# Changing a nanobody's interface with a DUF2283 protein

The target is a small DUF2283 domain-containing protein. The site on it combines strand residues such as Y28 and L38, a loop from E39 to P45, and an acidic stretch from D66 to D71 that leads into a helix.

Target sequence: MNSVRITYDSEGDTLYISFGQPRGGTGYQISDQILLRLEPAGCVPVGLTIFNFLHHINSGQGIELDDVDDDLATALASKPVSQFLRVRKHNGKLAAYLREPSLREAVST

The binder is a 115-residue nanobody, numbered sequentially rather than by an antibody scheme.

Starting sequence: EVQLVESGGGLVQAGESLRLSCAASGSTSSIFAMGWYRQPPGKQREGVAAIFSRRPPNYAESVKGRFAISKANAKNTVYLQMNSLRPEDTAVYYCKVASRDGSYWGQGTQVTVSS

Modelled complex:
């Protein structure tokens, strides 16, 4: 079952994506705009938080990533995260691009 | 695709030790994390320990200092050494691997700790 939950805080322009049952998680701030959450003591992504969401989705520009090691890079390129972010090299650095149609639809409703 | 073979569960007395093993086969080159989860009776499945290729292992707070996760890279095998076992450690223990293609679970192995 696909149990993805998306909520949007319009006052803060912040998108929250949860994968599976809501649980606490360990947060990894991979940029000023993206927080990746993994299960505590586990290896599974449980959510994403995207700050300044409409700004970035409207500009179409990538979000430069910081402090991303090979393990996090692989997690970002893996399901379920890869359904919402595309990670590519841009000018020698990793950047995340928001996958538009489903995410933009989530904020308009 | 990844196949997982678990072993090492059983019935033990409080204070004793067990060592669980999980061997991964198939498309193992894309595995970036391996770990152990457990499901206590009547509770939801919870993470116990995870080991990564470059990051330090992480552990649930309730098992720190008692459990140790390790990996034999040449065998694509992860181990969970469980020391000082307590009755509350009673659970079905599942091996899990995370890969680019998704996550794969073992069938689970019962660990029962009697007081």
């Amino acid at each position: 079952m696909n149990s993805v939950r998306i909520t949007y805080d319009s006052e803060g322009d912040t998108l929250y994506i949860s994968f599976g049952q809501p649980r606490g998680g360990t947060g990894y701030q991979i940029s000023d705009q993206i927080l990746l959450r993994l299960e505590p003591a586990g290896c599974v992504p449980v959510g994403l938080t995207i700050f300044n969401f409409l700004h970035h989705i409207n500009s179409g520009q990538g979000i430069e990533l910081d402090d991303v090691d090979d393990d996090l890079a692989t997690a970002l390129a893996s399901k379920p995260v890869s359904q919402f972010l595309r990670v590519r090299k841009h000018n020698g650095k990793l950047a995340a691009y928001l996958r538009e149609p489903s995410l933009r639809e989530a904020v308009s409703t | 695709e990844v196949q997982l073979v678990e072993s090492g569960g059983g019935l033990v007395q409080a204070g004793e030790s067990l060592r669980l093993s999980c061997a991964a086969s198939g498309s193992t080159s894309s595995i970036f994390a391996m770990g152990w989860y457990r499901q206590p009776p009547g509770k939801q499945r919870e993470g116990v320990a995870a080991i990564f290729s470059r990051r330090p292992p992480n552990y649930a707070e309730s098992v720190k200092g008692r459990f140790a996760i390790s990996k034999a890279n040449a065998k694509n095998t992860v181990y969970l050494q469980m020391n000082s076992l307590r009755p509350e450690d009673t659970a079905v223990y599942y091996c899990k691997v995370a890969s680019r293609d998704g996550s794969y679970w073992g069938q689970g192995t019962q660990v029962t700790v009697s007081s």

All structures and binding effects here come from computation, not experiment.

At the start, binder F32 and R100 rest on the target helix, while A33, Y37, A50 and K96 line the target loop. In CDR2, F52 and S53 meet target D71, and R54 and R55 form salt bridges with target D70 and D69, respectively. Each candidate is built on, and compared with, the best design so far, called the working design.

## K96→G + S99→F

Predicted affinity falls with K96→G + S99→F. In CDR3, K96 had packed against target V44, while S99 only grazed target S78. Glycine removes a contacting side chain and phenylalanine adds bulk at the edge, but no reliable complex emerges to show which matters.

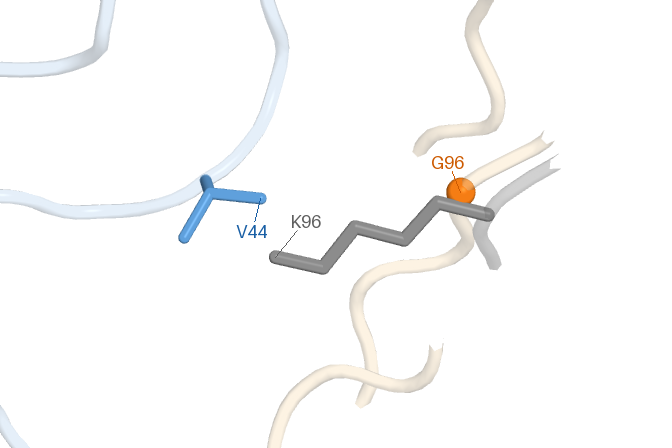
K96→G near target V44, with the old side chain gray, the new one orange and target residues blue. The close-ups each come from a single predicted structure, whose polar contacts are dashed; the text goes by what most predictions agree on, which may be fewer bonds.

## F32→W + S53→Y

F32→W + S53→Y is predicted to be neutral. In CDR1, tryptophan preserves the packing against target T74 and A75 and adds a hydrogen bond to target S78. Tyrosine keeps the backbone hydrogen bond to target D71 but loses serine's side-chain bond. Gain and loss may cancel, and the starting sequence remains the working design.

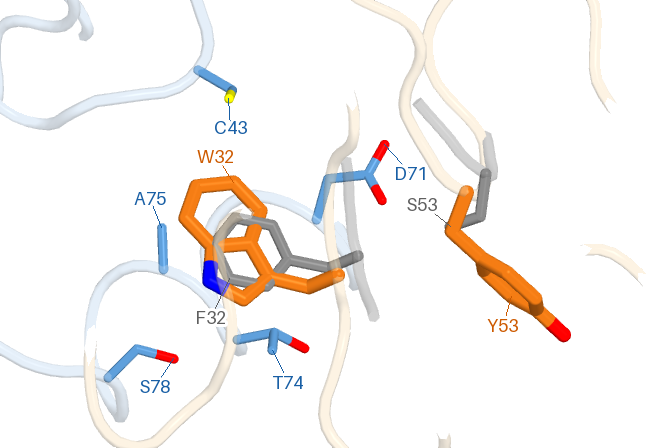
F32→W + S53→Y with target D71, T74, A75 and S78.

## A98→W + R100→S

The pair A98→W + R100→S is computed to be unfavorable. Binder A98 had sat against target C43, and R100 against target T74. Tryptophan may crowd the loop, and serine may be too short for the helix, though the modelled complex is too uncertain to tell.

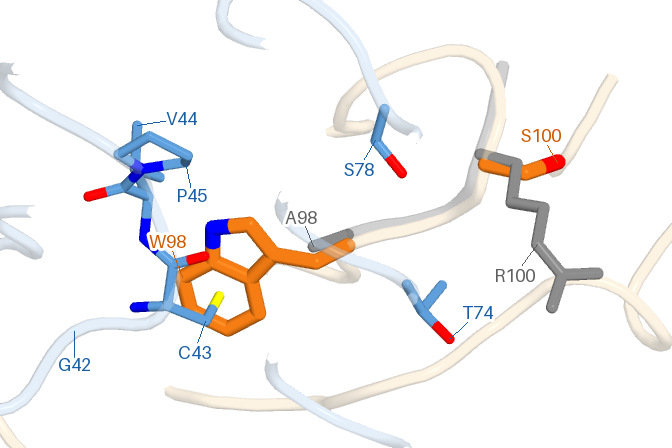
A98→W + R100→S laid onto the earlier pose, near target C43, V44 and T74.

## F32→L + R55→K

F32→L + R55→K is predicted to be deleterious, conservative though it looks. Leucine removes the ring lying on target T74 and A75. Lysine keeps the charge that paired with target D69, but lacks arginine's broad, flat tip. The candidate has no dependable placement, so its new contacts are unknown.

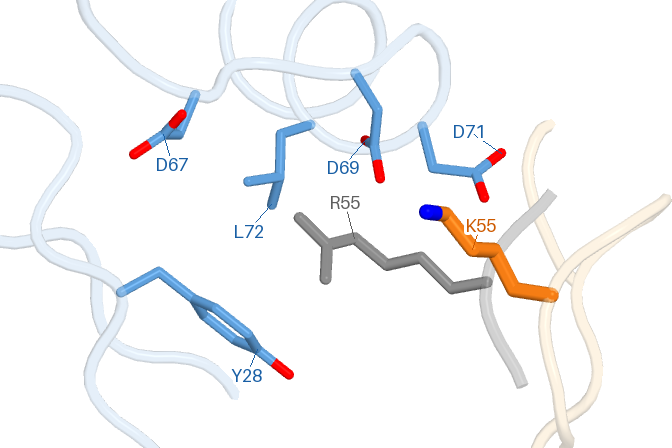
R55→K laid onto the earlier pose, near target D69, D71 and L72.

## F52→W + R55→F

With F52→W + R55→F, predicted affinity rises sharply. F52 had packed only against target D71. W52 instead nestles among target L36, L38, P45, L72 and A75 and hydrogen-bonds to the backbone of target C43. F55 leaves arginine's acidic partners for target Y28 and I30.

Nearby, binder F32 gains target P45 and D71, while R54 gives up its salt bridge with target D70 and lies by target D67 and D69. Burying aromatic rings in a hydrophobic patch plausibly outweighs losing exposed charge pairs, although neither change is tested alone. Both enter the working design.

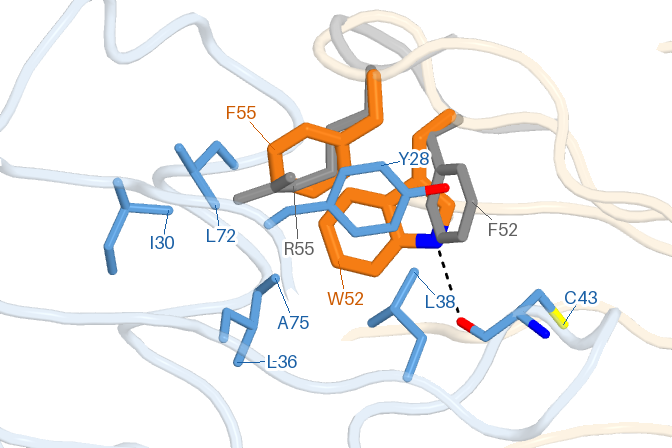
F52→W + R55→F with the old binder laid onto the new pose, near target Y28, I30, L36, L38 and L72.

## A50→F + R100→N

A50→F + R100→N is computed to be strongly unfavorable. Binder A50 had fitted against target G42 and C43, where a ring may be awkward to accommodate. Asparagine also shortens the side chain that reached target T74. With no trustworthy complex, these explanations stay tentative.

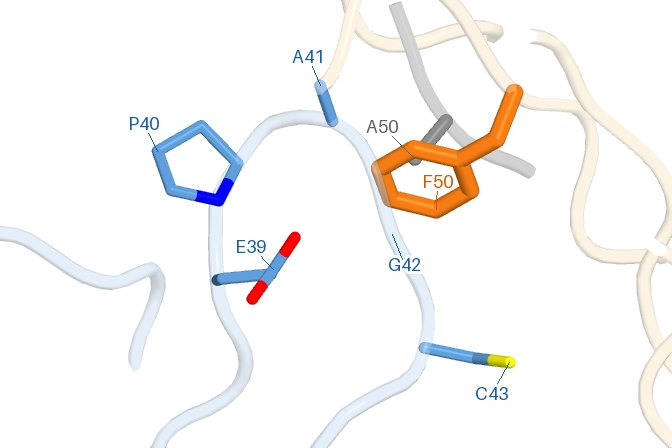
A50→F beside target A41, G42 and C43.

## F32→V + P56→Y

Predicted affinity drops steeply for F32→V + P56→Y, and the binder's position becomes uncertain. Valine is unlikely to span target P45, D71, T74 and A75 as F32 did. P56 had only brushed target Y28, but its rigidity may help shape CDR2.

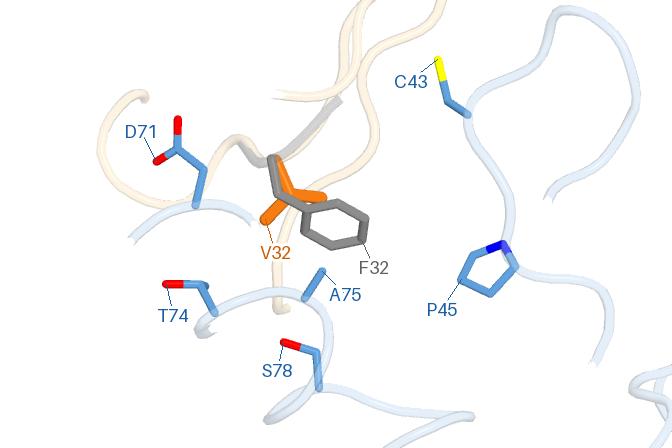
F32→V near target P45, D71, T74 and A75.

## I31→H + S53→R

I31→H + S53→R is predicted to be highly deleterious. Binder I31 had made little contact, whereas S53 hydrogen-bonded to target D69 and D71. Arginine complements their charge but may not reproduce serine's short-range fit. No convincing binding geometry is available to check this.

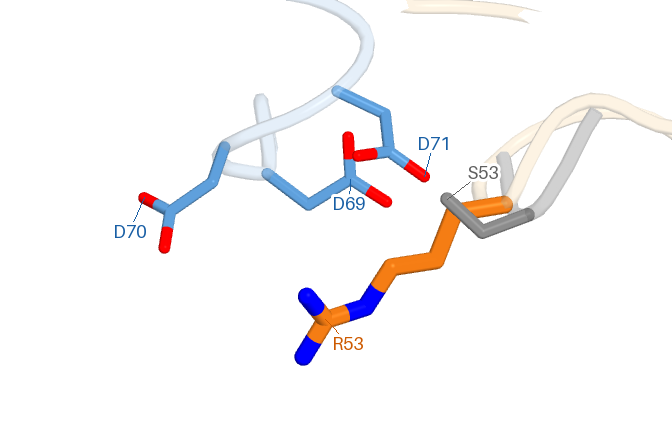
S53→R beside target D69, D70 and D71.

## M34→I + R54→S

Predicted affinity falls under M34→I + R54→S. Both methionine and isoleucine merely skim target C43. Binder R54 had packed against target D67 and L72, hydrogen-bonding to the backbone of the former and, through its own backbone, to target D69. Serine has only a hydrogen bond to D69, so lost reach is the likelier cause.

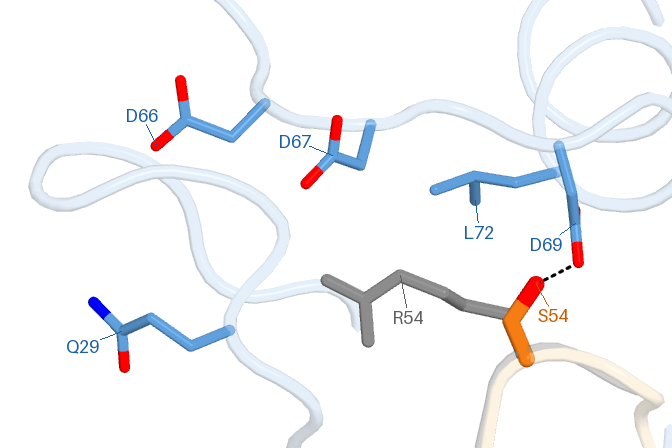
R54→S near target D67, D69 and L72.

## A50→F + R54→K

A50→F + R54→K comes out as very unfavorable in the computation. Lysine retains arginine's hydrogen bonds and forms a salt bridge with target D67, but loses its packing. F50 adds target A41 to alanine's contacts, yet binder F32, A33 and Y37 lose packing against target P45, C43 and E39, respectively. The ring may be wedging the loop away from its other partners.

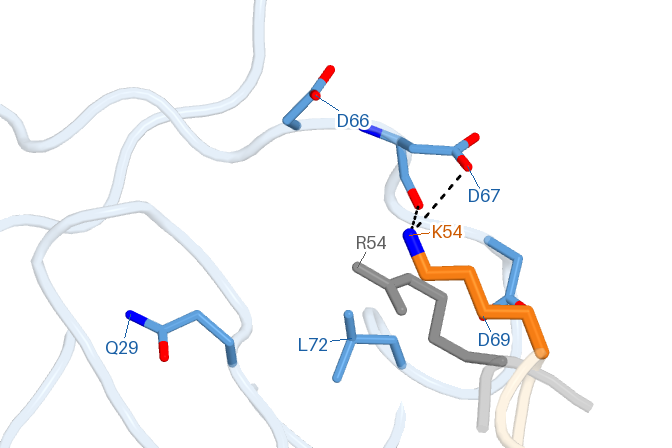
R54→K near target D67, D69 and L72.

## F55→E + K96→F

For F55→E + K96→F, predicted affinity falls a long way, with no credible complex. Glutamate replaces the ring on target Y28 and I30 with a charge ill suited to that nonpolar surface. Phenylalanine cannot make the salt bridge that K96 forms with target E39 in the working design. Either could be responsible.

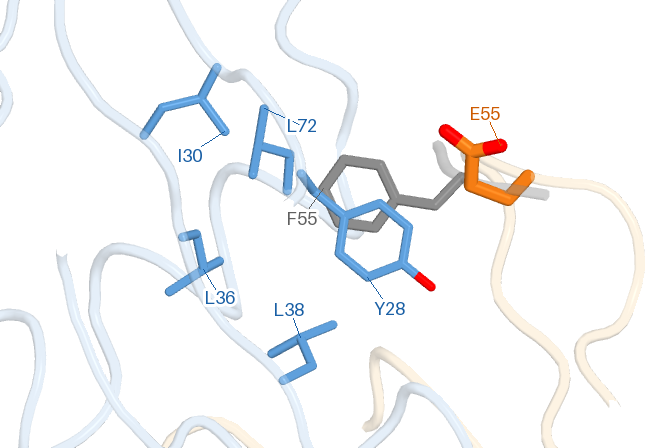
F55→E near target Y28, I30 and L36.

## A50→H + K96→E

A50→H + K96→E is predicted to be severely deleterious. Histidine reaches further than alanine, packing on target Y28 and L38 and hydrogen-bonding to target Y28 and G42. However, E96 turns the salt bridge with target E39 into a meeting of like charges, and backbone-directed hydrogen bonds from the binder to target A41 and C43 disappear. Repulsion and a disturbed loop fit probably outweigh the additions.

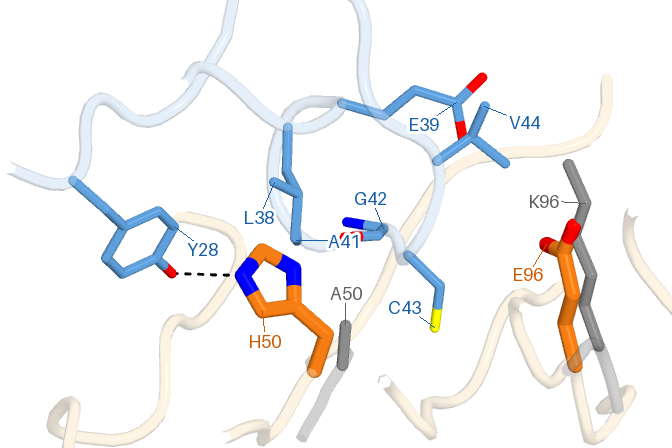
A50→H + K96→E with target Y28, L38, E39 and G42.

## G35→I + S99→L

G35→I + S99→L brings a large fall in predicted affinity. Binder G35 and S99 had hardly touched target C43 and S78, respectively, so lost contacts do not explain it. Glycine may leave necessary room for the target loop, but the candidate cannot be placed reliably.

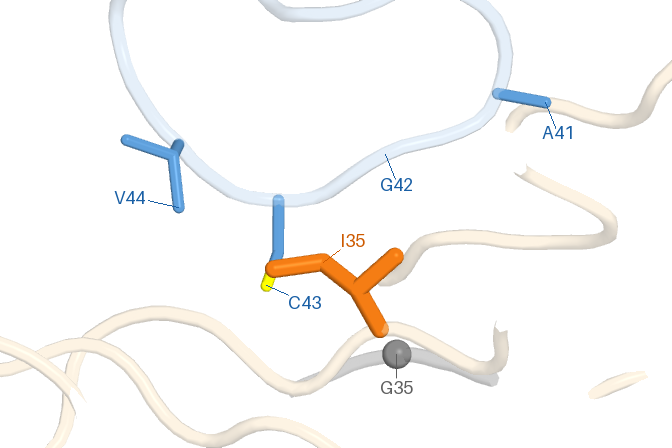
G35→I laid onto the earlier pose, beside target G42, C43 and V44.

## F32→Y + R54→I

The computed effect of F32→Y + R54→I is unfavorable. Tyrosine holds the target helix but loses target P45. Isoleucine packs on target D67 and D69 without arginine's hydrogen bonds, a poor chemical match for acidic residues. Hydrogen bonds to the backbone of target A41 and C43 also go, suggesting a looser fit overall.

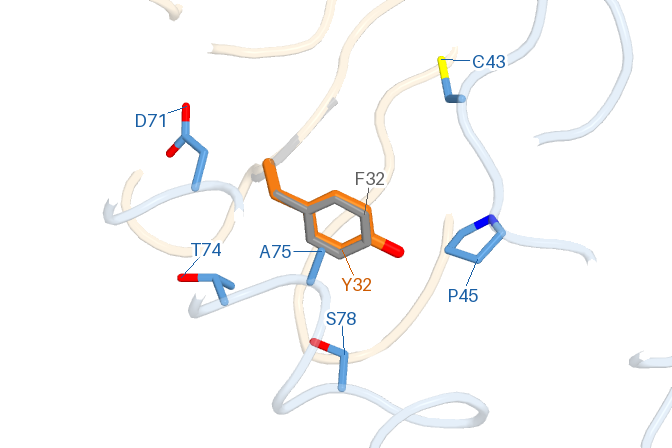
F32→Y near target P45, D71, T74 and A75.

## G35→L + R54→D

G35→L + R54→D is predicted to be strongly deleterious and yields no well-defined complex. Leucine, like isoleucine earlier, adds bulk facing target C43. Aspartate puts a negative charge where arginine lay beside target D67 and D69. Crowding and repulsion are both plausible.

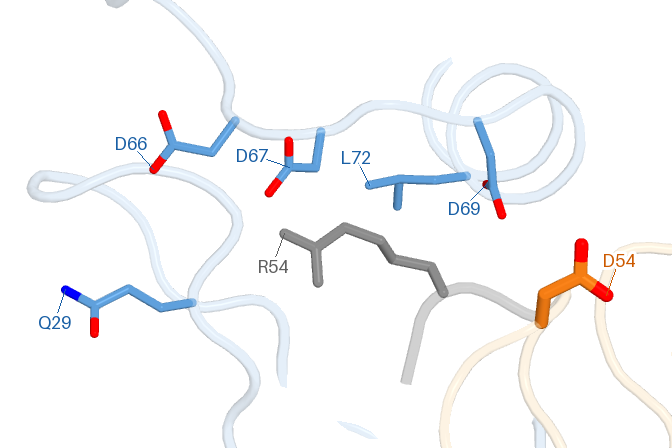
R54→D laid onto the earlier pose, near target D66, D67 and D69.

## S53→R + F55→Y

Predicted affinity declines with S53→R + F55→Y. Arginine replaces serine's hydrogen bonds to target D69 and D71 with salt bridges, but binder R54 loses target L72. Tyrosine keeps target Y28 and loses target I30. Exposed salt bridges may not repay the lost hydrophobic packing.

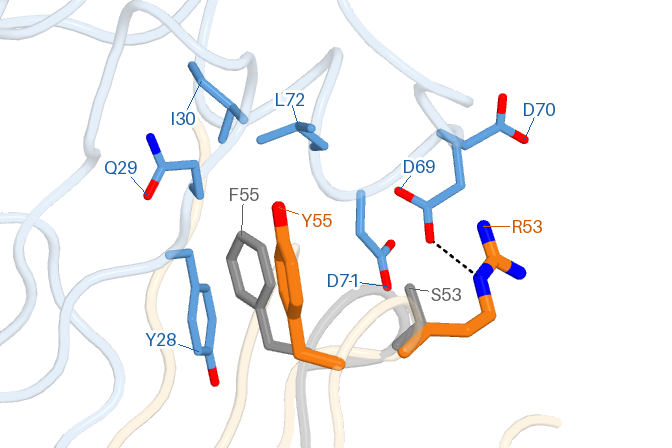
S53→R + F55→Y with target Y28, I30, D69 and D71.

## F32→G + R100→S

F32→G + R100→S is computed to be heavily unfavorable. Both long side chains had rested on the target helix, which glycine and serine scarcely reach. Binder W52 also loses target P45 and its bond to target C43, and K96 loses its salt bridge with target E39. The helix contacts may therefore steady the rest of the interface.

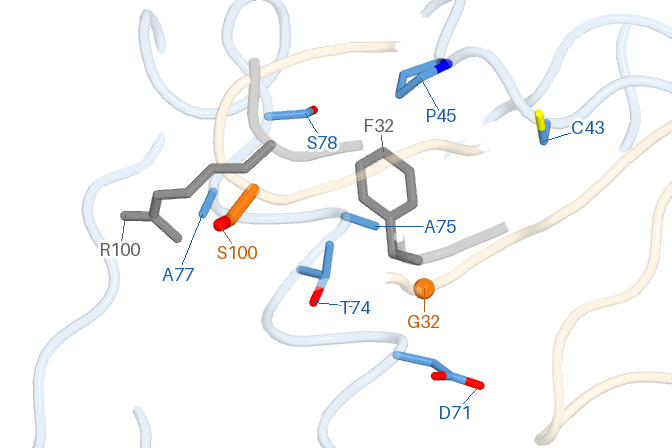
F32→G + R100→S near target P45, D71, T74 and A75.

## N58→D + A98→G

N58→D + A98→G is predicted to be beneficial. In CDR2, aspartate keeps asparagine's hydrogen bond to target T26, packs against target T26 and A41, and hydrogen-bonds to the A41 backbone. Glycine gives up most of alanine's contact with target C43.

Elsewhere, binder W52 gains target Y28 but loses its bond to target C43, A49 loses its bond to target A41, and R54 gains target D66. The new anchoring by D58 and extra room at G98 may let the loop settle better, though their contributions cannot be separated. Both are carried forward.

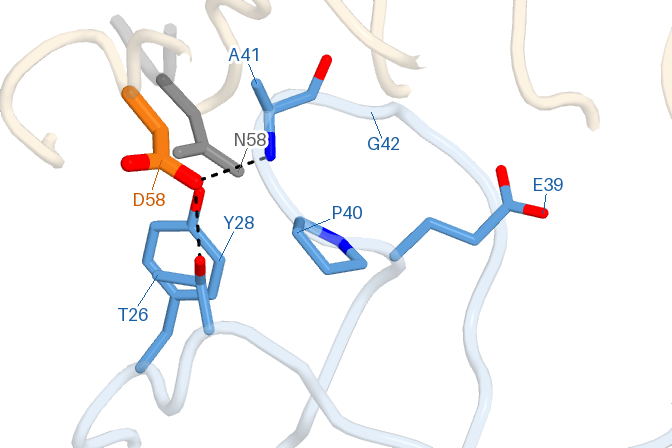
N58→D near target T26, Y28 and A41.

## The resulting design

The best design overall carries F52→W + R55→F + N58→D + A98→G. Its modelled interface is confident, and its predicted affinity is far above that of the start.

Final sequence: EVQLVESGGGLVQAGESLRLSCAASGSTSSIFAMGWYRQPPGKQREGVAAIWSRFPPDYAESVKGRFAISKANAKNTVYLQMNSLRPEDTAVYYCKVGSRDGSYWGQGTQVTVSS

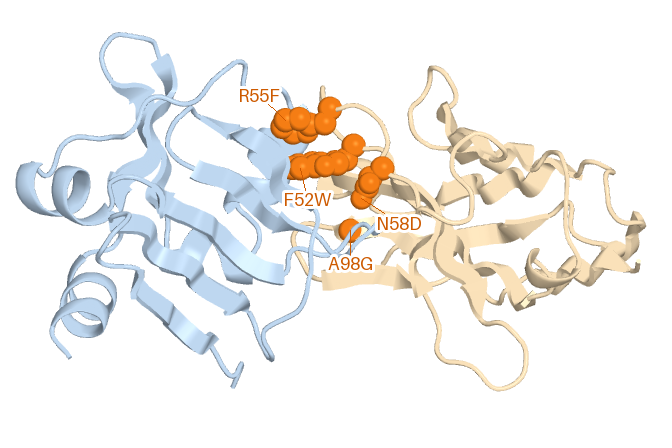
The whole final complex, with the target pale blue, the binder pale orange and side chains that differ from the start as orange spheres.

## What this target wants

The predictions favor aromatic side chains on the target's hydrophobic surface: W52 among target L36, L38, L72 and A75, F55 against target Y28, and F32 between target P45 and the helix. R100 adds a long side chain against target T74.

At the acidic stretch, they favor a small hydrogen-bonding residue at binder position 53 and arginine at 54, which both packs and bonds to the target backbone. Along the target loop, they favor small residues at binder positions 35, 50 and 98, with Y37 bonding to target E39, lysine at 96, and D58 bridging target T26 and A41.

The changes to avoid, by these predictions, are added bulk facing target G42 and C43, loss of the ring at binder position 32, and negative charge at 54, 55 or 96. Every candidate carries a pair of changes, so these single-position preferences remain inferences.